# Fitting a nanobody to a YkgJ family cysteine cluster protein

The site on this YkgJ family cysteine cluster protein from Armatimonas sp. posed a problem of mixed chemistry. Its loops offered aromatic rings, methionine and proline, which suit greasy partners, but close by lay charged side chains and backbone groups that are costly to bury unpaired.

Target sequence, possibly a single domain: MAEPLRIIGETTEPQQSWTRFLERRSALEAEMLLEVCNGCDHCGTRCMAGFGVTQPEWEAVQAFLAEQPVTELERIEAQEKEVAWPGADEFDARVRYCRFRDMEKNRCSIYPVRPTICRLFGHTQWLPCPIEAVSSYPDSAATLWNAYRTEKRKPWEEWQEEENNGYMSNA

Starting nanobody: EVQLVESGGGLVQAGGSLRLFCAASGFNFIISILAWLRQAPGKRREWVALIYMFGDTDYADSVKDRFTISRDNAKNTVSLQMNSLKPEDTAIYFCARFDMEEDPLWGQGTQVTVSS

The predicted pose of the binder on its target:
Amino acid sequence: MAEPLRIIGETTEPQQSWTRFLERRSALEAEMLLEVCNGCDHCGTRCMAGFGVTQPEWEAVQAFLAEQPVTELERIEAQEKEVAWPGADEFDARVRYCRFRDMEKNRCSIYPVRPTICRLFGHTQWLPCPIEAVSSYPDSAATLWNAYRTEKRKPWEEWQEEENNGYMSNA
Amino acid sequence: EVQLVESGGGLVQAGGSLRLFCAASGFNFIISILAWLRQAPGKRREWVALIYMFGDTDYADSVKDRFTISRDNAKNTVSLQMNSLKPEDTAIYFCARFDMEEDPLWGQGTQVTVSS
Repeated sequence: MAEPLRIIGETTEPQQSWTRFLERRSALEAEMLLEVCNGCDHCGTRCMAGFGVTQPEWEAVQAFLAEQPVTELERIEAQEKEVAWPGADEFDARVRYCRFRDMEKNRCSIYPVRPTICRLFGHTQWLPCPIEAVSSYPDSAATLWNAYRTEKRKPWEEWQEEENNGYMSNA
Repeated sequence: EVQLVESGGGLVQAGGSLRLFCAASGFNFIISILAWLRQAPGKRREWVALIYMFGDTDYADSVKDRFTISRDNAKNTVSLQMNSLKPEDTAIYFCARFDMEEDPLWGQGTQVTVSS
């Protein structure tokens, strides 16, 4: 009898593990006090690059983008995400914003399908709300983070590159 | 009080290694972008390495593959591992904090001297 299942992040069959995680994710998110954000989407004002997402999260984002007007997708994609820091021009320092940050509106362009890591702002002590709209307590997302942190994750660009190479290689 | 205090500088022979440390206090370290800058004699200060909130990094081309920035959010420290050092790496090294809504901060620096 084949080994049935492994924890997400420890398996060579990620889709099966992710399906189990998604079932648990809904229950875990119900433990979060998301109502304290009350529809606030201002996390996007500080949405930086430098994090990874799971394959199912990437797929959910792709499905969401397919429903959006092409003109909006093009507008967001055309925006420069690597910018000089205000007040840091002396050092020639640059920072990268998230690929999906709307740099004109200072909002997340994929807010309804934002990955788990983006949902933690304000709900863990180690990742406080970047605009202090939610106090640094409660730590309502600790259980969700503990389930998520072991998942295999890659940056947006890496998922996109893998799709482009596989698609172009097979086309 | 906001403080960034660098340490670990010194004299090292070319090809050697050195690890710098920066102790931070007085600001929200976890959501900050931390950086190392350097200033060689007679030159402008330049950036060396950046580390983002979740640990992703960027490096100046001149140090890529030789230097490694890291952070320890539990201790509020950022460090710079410098390998394969060259005389051109001789500089005062500064620990810096960048925040998207506040002015940047940096420390007084620590001297690194690489002899040929």

Residues are numbered sequentially along each chain, without an antibody scheme. All structures and outcomes were computed, and none was confirmed by experiment. Each mutant was built on the running best and compared with it, and the running best changed only where stated.

## The CDR loops around target Met48 and Arg96

Swapping in leucine in place of Ile31 (CDR1), tryptophan in place of Phe54 and tyrosine in place of Asp56 (CDR2), and threonine in place of Asp99 (CDR3) gave a far weaker predicted binder. Phe54 had nestled against target Phe51, Ile117, Trp126 and Leu127, while Asp56 and Asp99 had formed salt bridges with target Arg96 and Arg46. Crowding or lost charge pairing could have been responsible, but no reliable pose emerged.

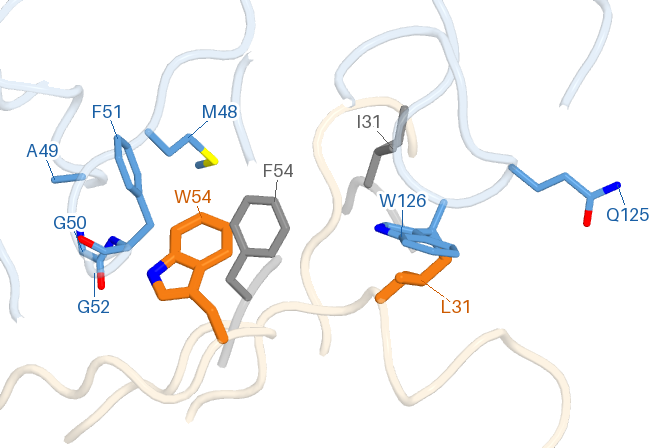
Tryptophan in place of Phe54 and leucine in place of Ile31 near target Met48, Phe51 and Trp126, with old side chains gray, new ones orange and target residues blue. Here and below, any dashes link polar atoms that lie close in one sampled model; the text follows the consensus of the predictions, so the two can differ.

The computed verdict on leucine in place of Ile33 (CDR1) with phenylalanine in place of Met100 (CDR3) was roughly steady binding. Leu33 kept target Val95 but lost Met48, while Phe100 kept target Met48 and Tyr97 and added Val95. The hydrophobic exchanges may have balanced out.

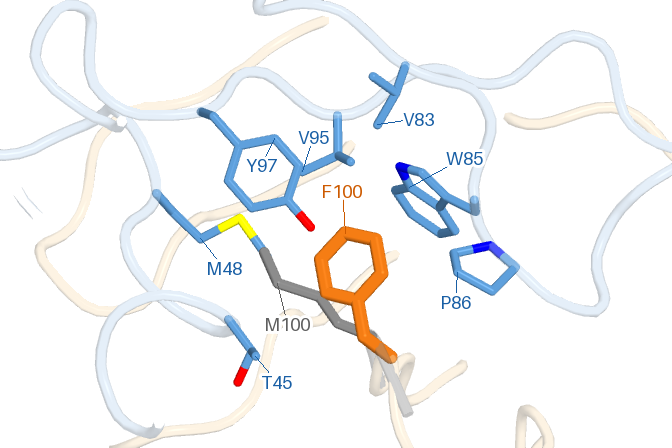
Phenylalanine in place of Met100, near target Met48, Val95 and Tyr97.

By the model's reckoning, tryptophan in place of Leu50 (CDR2) made a weaker binder. Leucine had only grazed target Arg94, whereas tryptophan lay against it and hydrogen-bonded to its backbone. Binder Tyr52 also gained target Ala49 and Gly50. These added contacts did not explain the decline.

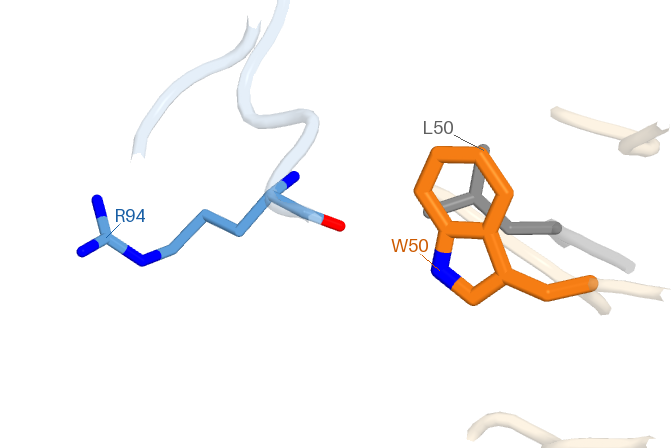
Tryptophan in place of Leu50, beside target Arg94.

Leucine in place of Ile33, arginine in place of Tyr52 (CDR2), methionine in place of Phe98 (CDR3) and glutamine in place of Asp99 were together expected to weaken the complex greatly. Tyr52 had rested on target Met48 and Arg96, hydrogen-bonding to the latter's backbone, and Phe98 had leaned on target Trp85. The mutant could not be placed with confidence, but losing both rings and the Asp99 salt bridge was plausibly costly.

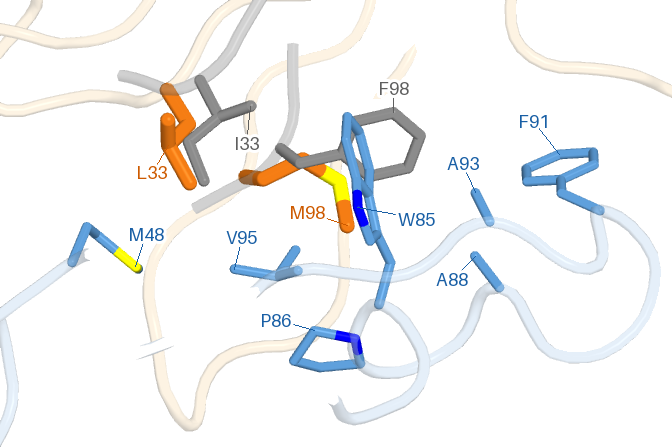
Methionine in place of Phe98 and leucine in place of Ile33, near target Met48, Trp85 and Val95.

With phenylalanine in place of Tyr52 and glutamine in place of Phe98, binding would probably have been severely compromised. The first removed a hydroxyl that could hydrogen-bond, and the second put a polar amide where a ring had met target Trp85. Either might have mattered, and the pose was too uncertain to say more.

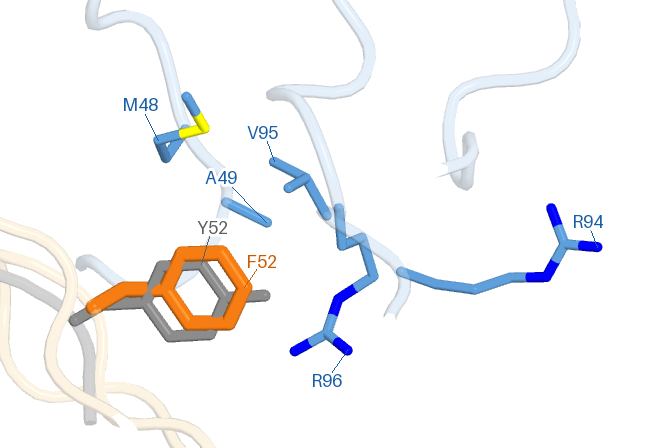
Phenylalanine in place of Tyr52, near target Met48, Val95 and Arg96.

Swapping in valine in place of Ile30 (CDR1), phenylalanine in place of Leu50, leucine in place of Met53 (CDR2) and serine in place of Asp99 left a weaker predicted binder. Ile30 had touched target Trp126, and flexible Met53 had reached target Met48 and Phe121. No dependable pose was found. Every mutant lacking Asp99 had fared poorly, though always alongside other mutations.

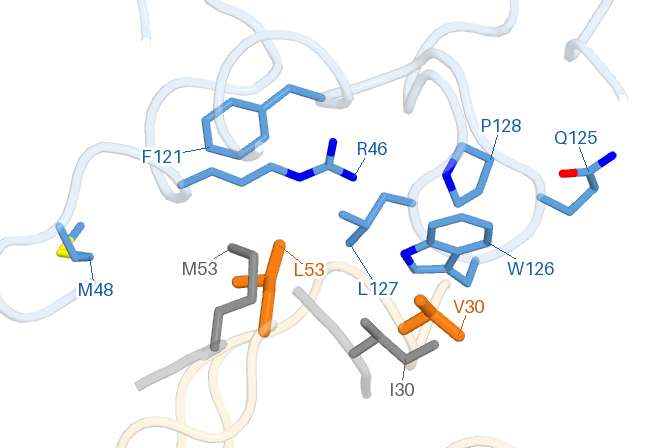
Leucine in place of Met53 and valine in place of Ile30, near target Met48, Phe121 and Trp126.

## CDR3 and its neighbours around target Thr45 and Tyr97

For aspartate in place of Met100 with lysine in place of Glu101 (CDR3), the computed verdict was improved binding, and this became the running best. Asp100 traded packing on target Met48 and Tyr97 for a hydrogen bond to Tyr97. Glu101 had brushed target Arg46, while Lys101 settled against target Thr45. Binder Trp47 lost its hydrogen bond to the backbone of target Asp92. The rearranged charges may have suited this polar edge, but neither mutation could be credited alone.

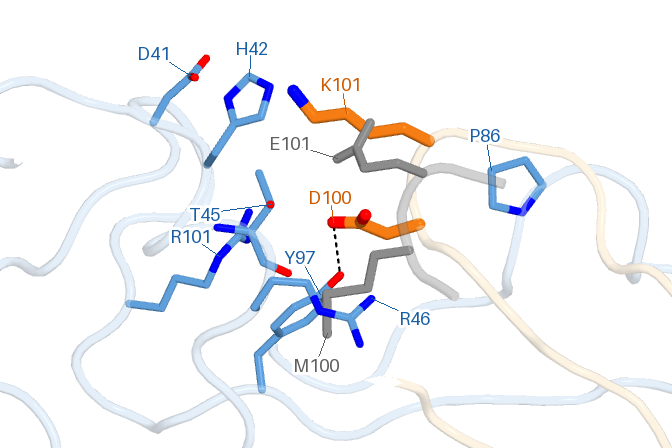
Aspartate in place of Met100 and lysine in place of Glu101, near target Asp41, Thr45, Arg46 and Tyr97.

The model rated the mutant with isoleucine in place of Tyr52 and tryptophan in place of Asp58 (CDR2) a far weaker binder. Both original residues had engaged target Arg96, through a backbone hydrogen bond and a salt bridge respectively. Neither new side chain could supply the same interaction, which may be why no credible pose appeared.

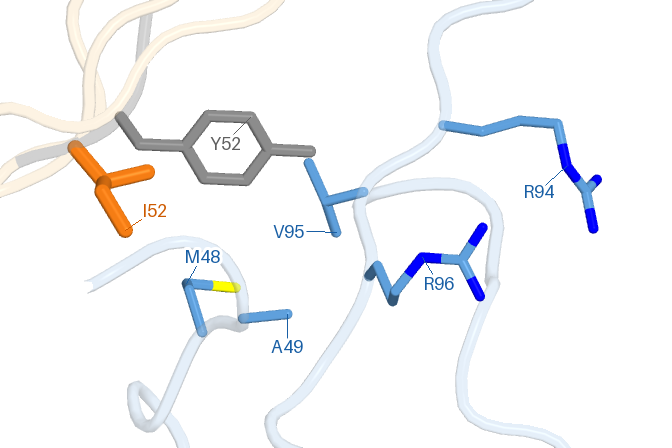
Isoleucine in place of Tyr52, near target Met48 and Arg96.

Tryptophan in place of Ile33 was expected to weaken the complex. Isoleucine had contacted target Met48; the indole added Val95 and Tyr97, and binder Asp100 gained a salt bridge with target Arg46. The contacts gave no reason for the loss, though so large a ring may have fitted awkwardly.

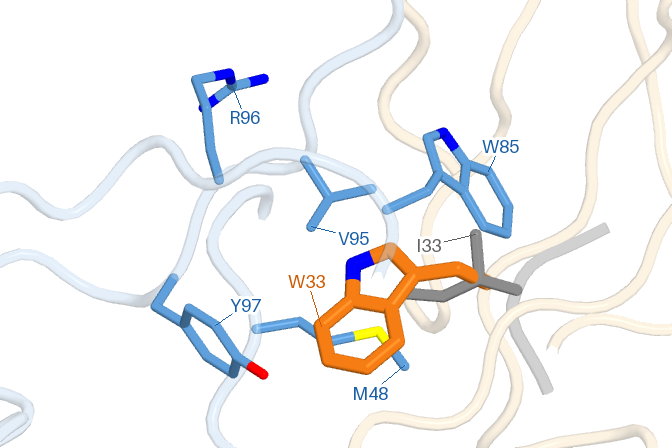
Tryptophan in place of Ile33, near target Met48, Val95 and Tyr97.

Given leucine in place of both Phe98 and Asp100, binding would probably have suffered. Leu98 still met target Trp85, while Leu100 exchanged the hydrogen bond to target Tyr97 for packing on Met48, Trp85 and Tyr97. The extra greasy contact apparently did not repay the loss of the ring, the carboxylate or both.

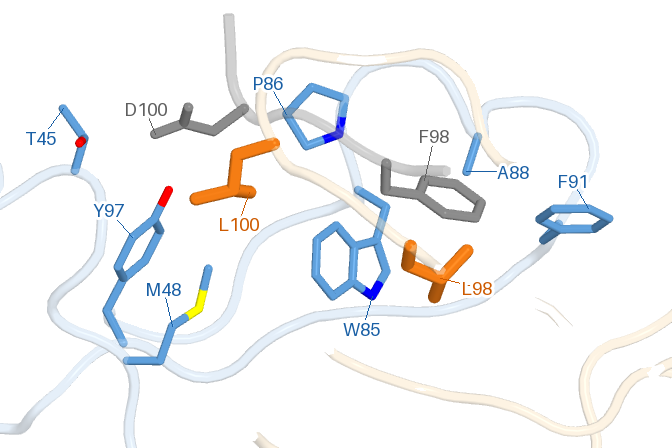
Leucine in place of both Asp100 and Phe98, near target Met48, Trp85 and Tyr97.

Swapping in glycine in place of Ile30 and leucine in place of Asp100 produced a far weaker predicted binder. Ile30 had covered target Trp126 and Pro128, but glycine scarcely reached Trp126. Leu100 again touched target Tyr97 without hydrogen-bonding. The two losses could not be separated.

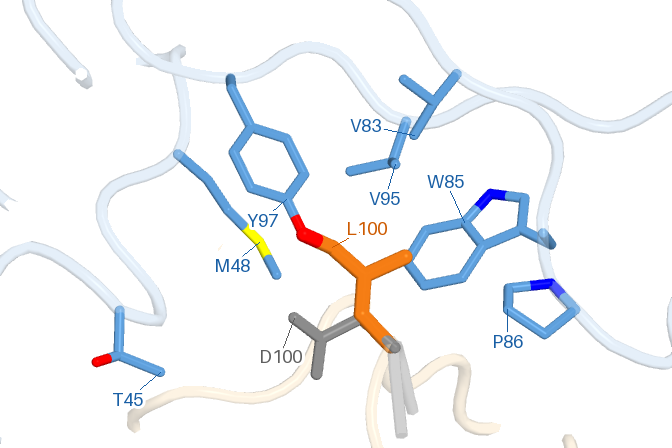
Leucine in place of Asp100, near target Met48, Trp85 and Tyr97.

## CDR1 near target Glu132, and the adjoining loops

The computed verdict on lysine in place of Asn28 (CDR1) was improved binding, making it the running best. Asparagine had only skimmed target Pro128 and Cys129. Lysine lay along target Pro130 and Glu132 and formed a salt bridge with Glu132, so its reach and charge probably both helped. Binder Ile31 also gained target Phe121, while Asp100 lost its hydrogen bond to target Tyr97.

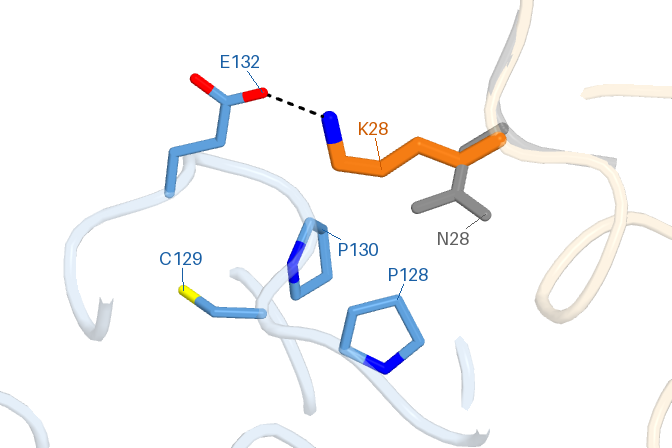
Lysine in place of Asn28, near target Pro130 and Glu132.

By the model's estimate, tyrosine in place of Lys28 with threonine in place of Asp56 bound far more weakly. Tyr28 packed on target Pro128 and hydrogen-bonded to Glu132, while Thr56 hydrogen-bonded to the backbone of target Gly50. Neutral partners had replaced the salt bridges to target Glu132 and Arg96, a plausible but unisolated cause.

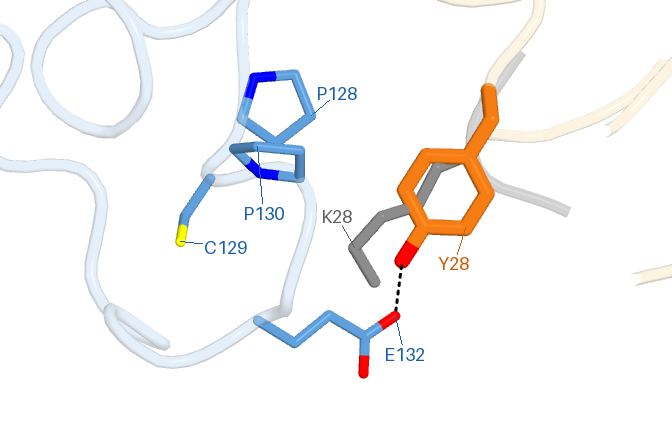
Tyrosine in place of Lys28, near target Pro128 and Glu132.

Alanine in place of Ile31, aspartate in place of Ser32 (CDR1), glutamate in place of Asp56 and phenylalanine in place of Asp100 were predicted to weaken the complex greatly. Ala31 kept target Leu127 but lost Phe121, Pro128 and Pro130. Position 32 made no lasting contact either way, Glu56 failed to pair with target Arg96, and position 100 moved from target Trp85 to Thr45 and Arg46. The whole pose shifted, breaking the Lys28 salt bridge and some Tyr52 packing, so blame could not be localized.

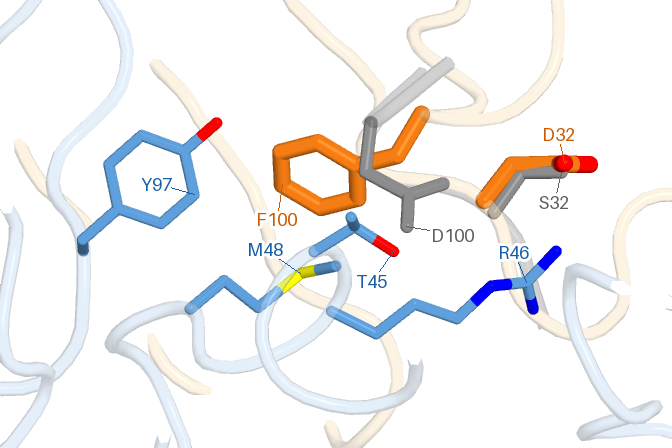
Phenylalanine in place of Asp100 and aspartate in place of Ser32, with the old binder laid onto the new pose, near target Thr45 and Arg46.

With isoleucine in place of Asp100, binding would probably have been compromised. Aspartate had rested on target Trp85, whereas isoleucine met target Met48 and Tyr97. Binder Ala35 picked up the Trp85 contact and Ile33 lost it. This single mutation suggested that aspartate suited the position better even without its hydrogen bond, perhaps because target Arg46 was nearby.

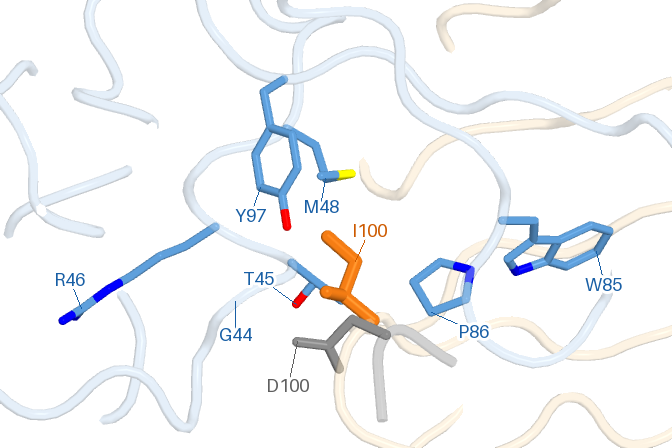
Isoleucine in place of Asp100, near target Arg46, Met48, Trp85 and Tyr97.

Swapping in glycine in place of Ile30, aspartate in place of Ala35 (CDR1), glycine in place of Asp56 and valine in place of Pro104 (CDR3) gave a stronger predicted binder and a new running best. Gly30 gave up packing on target Trp126, Asp35 just grazed target Trp85, and Val104 lost proline's contact with target Gly87. Gly56 exchanged the salt bridge to target Arg96 for a backbone-to-backbone hydrogen bond with target Gly50. Closer backbone approach may have helped, but no mutation was isolated. Evidently neither Ile30 nor Asp56 was indispensable.

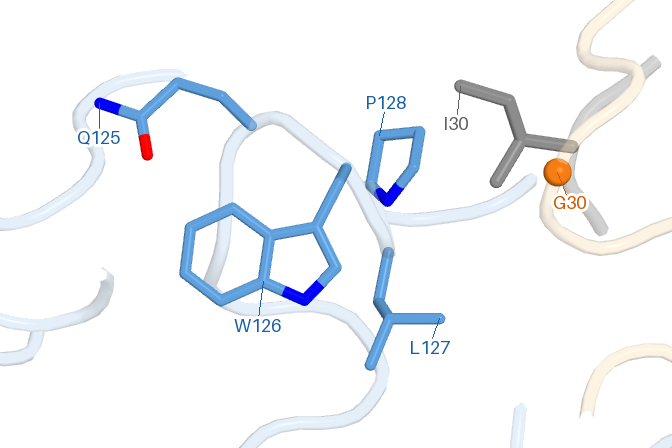
Glycine in place of Ile30, near target Trp126 and Leu127.

## The interface as a whole

That mutant was the overall best, with a confidently modelled interface and far better predicted binding than the start. It carried Lys28, Gly30, Asp35, Gly56, Asp100, Lys101 and Val104.

Final nanobody: EVQLVESGGGLVQAGGSLRLFCAASGFKFGISILDWLRQAPGKRREWVALIYMFGGTDYADSVKDRFTISRDNAKNTVSLQMNSLKPEDTAIYFCARFDDKEDVLWGQGTQVTVSS

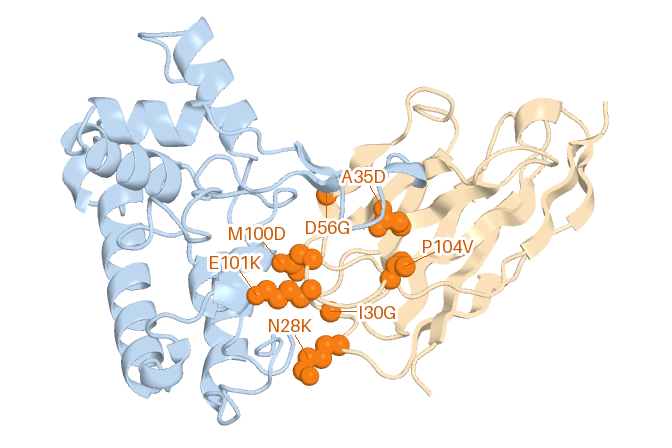
The whole final complex, with the target pale blue, the binder pale orange and side chains differing from the start as orange spheres.

The predictions favored a hydrophobic centre. Binder Ile31, Met53 and Phe54 covered the target patch around Phe121 and Leu127, while Ile33 and Tyr52 met target Met48, with Tyr52 also hydrogen-bonding to the backbone of target Arg96. Binder Phe98 lay against target Trp85 and Phe91, and the untested framework residues Leu37, Arg45, Trp47 and Trp106 gathered around that same Phe91.

Around this centre they favored complementary charges: binder Lys28 for target Glu132, Asp58 for target Arg96, Asp99 for target Arg46 and Lys101 for target Asp41. Of these, only Lys28 was tested alone. Aspartate suited binder position 100, and glycine was accommodated at 30 and 56.

The predictions argued against tryptophan at binder positions 33 and 50 and isoleucine at 100, and, on evidence from combined mutations only, against replacing Tyr52, Phe98 or Asp99. Overall they favored matched shape and charge over added bulk.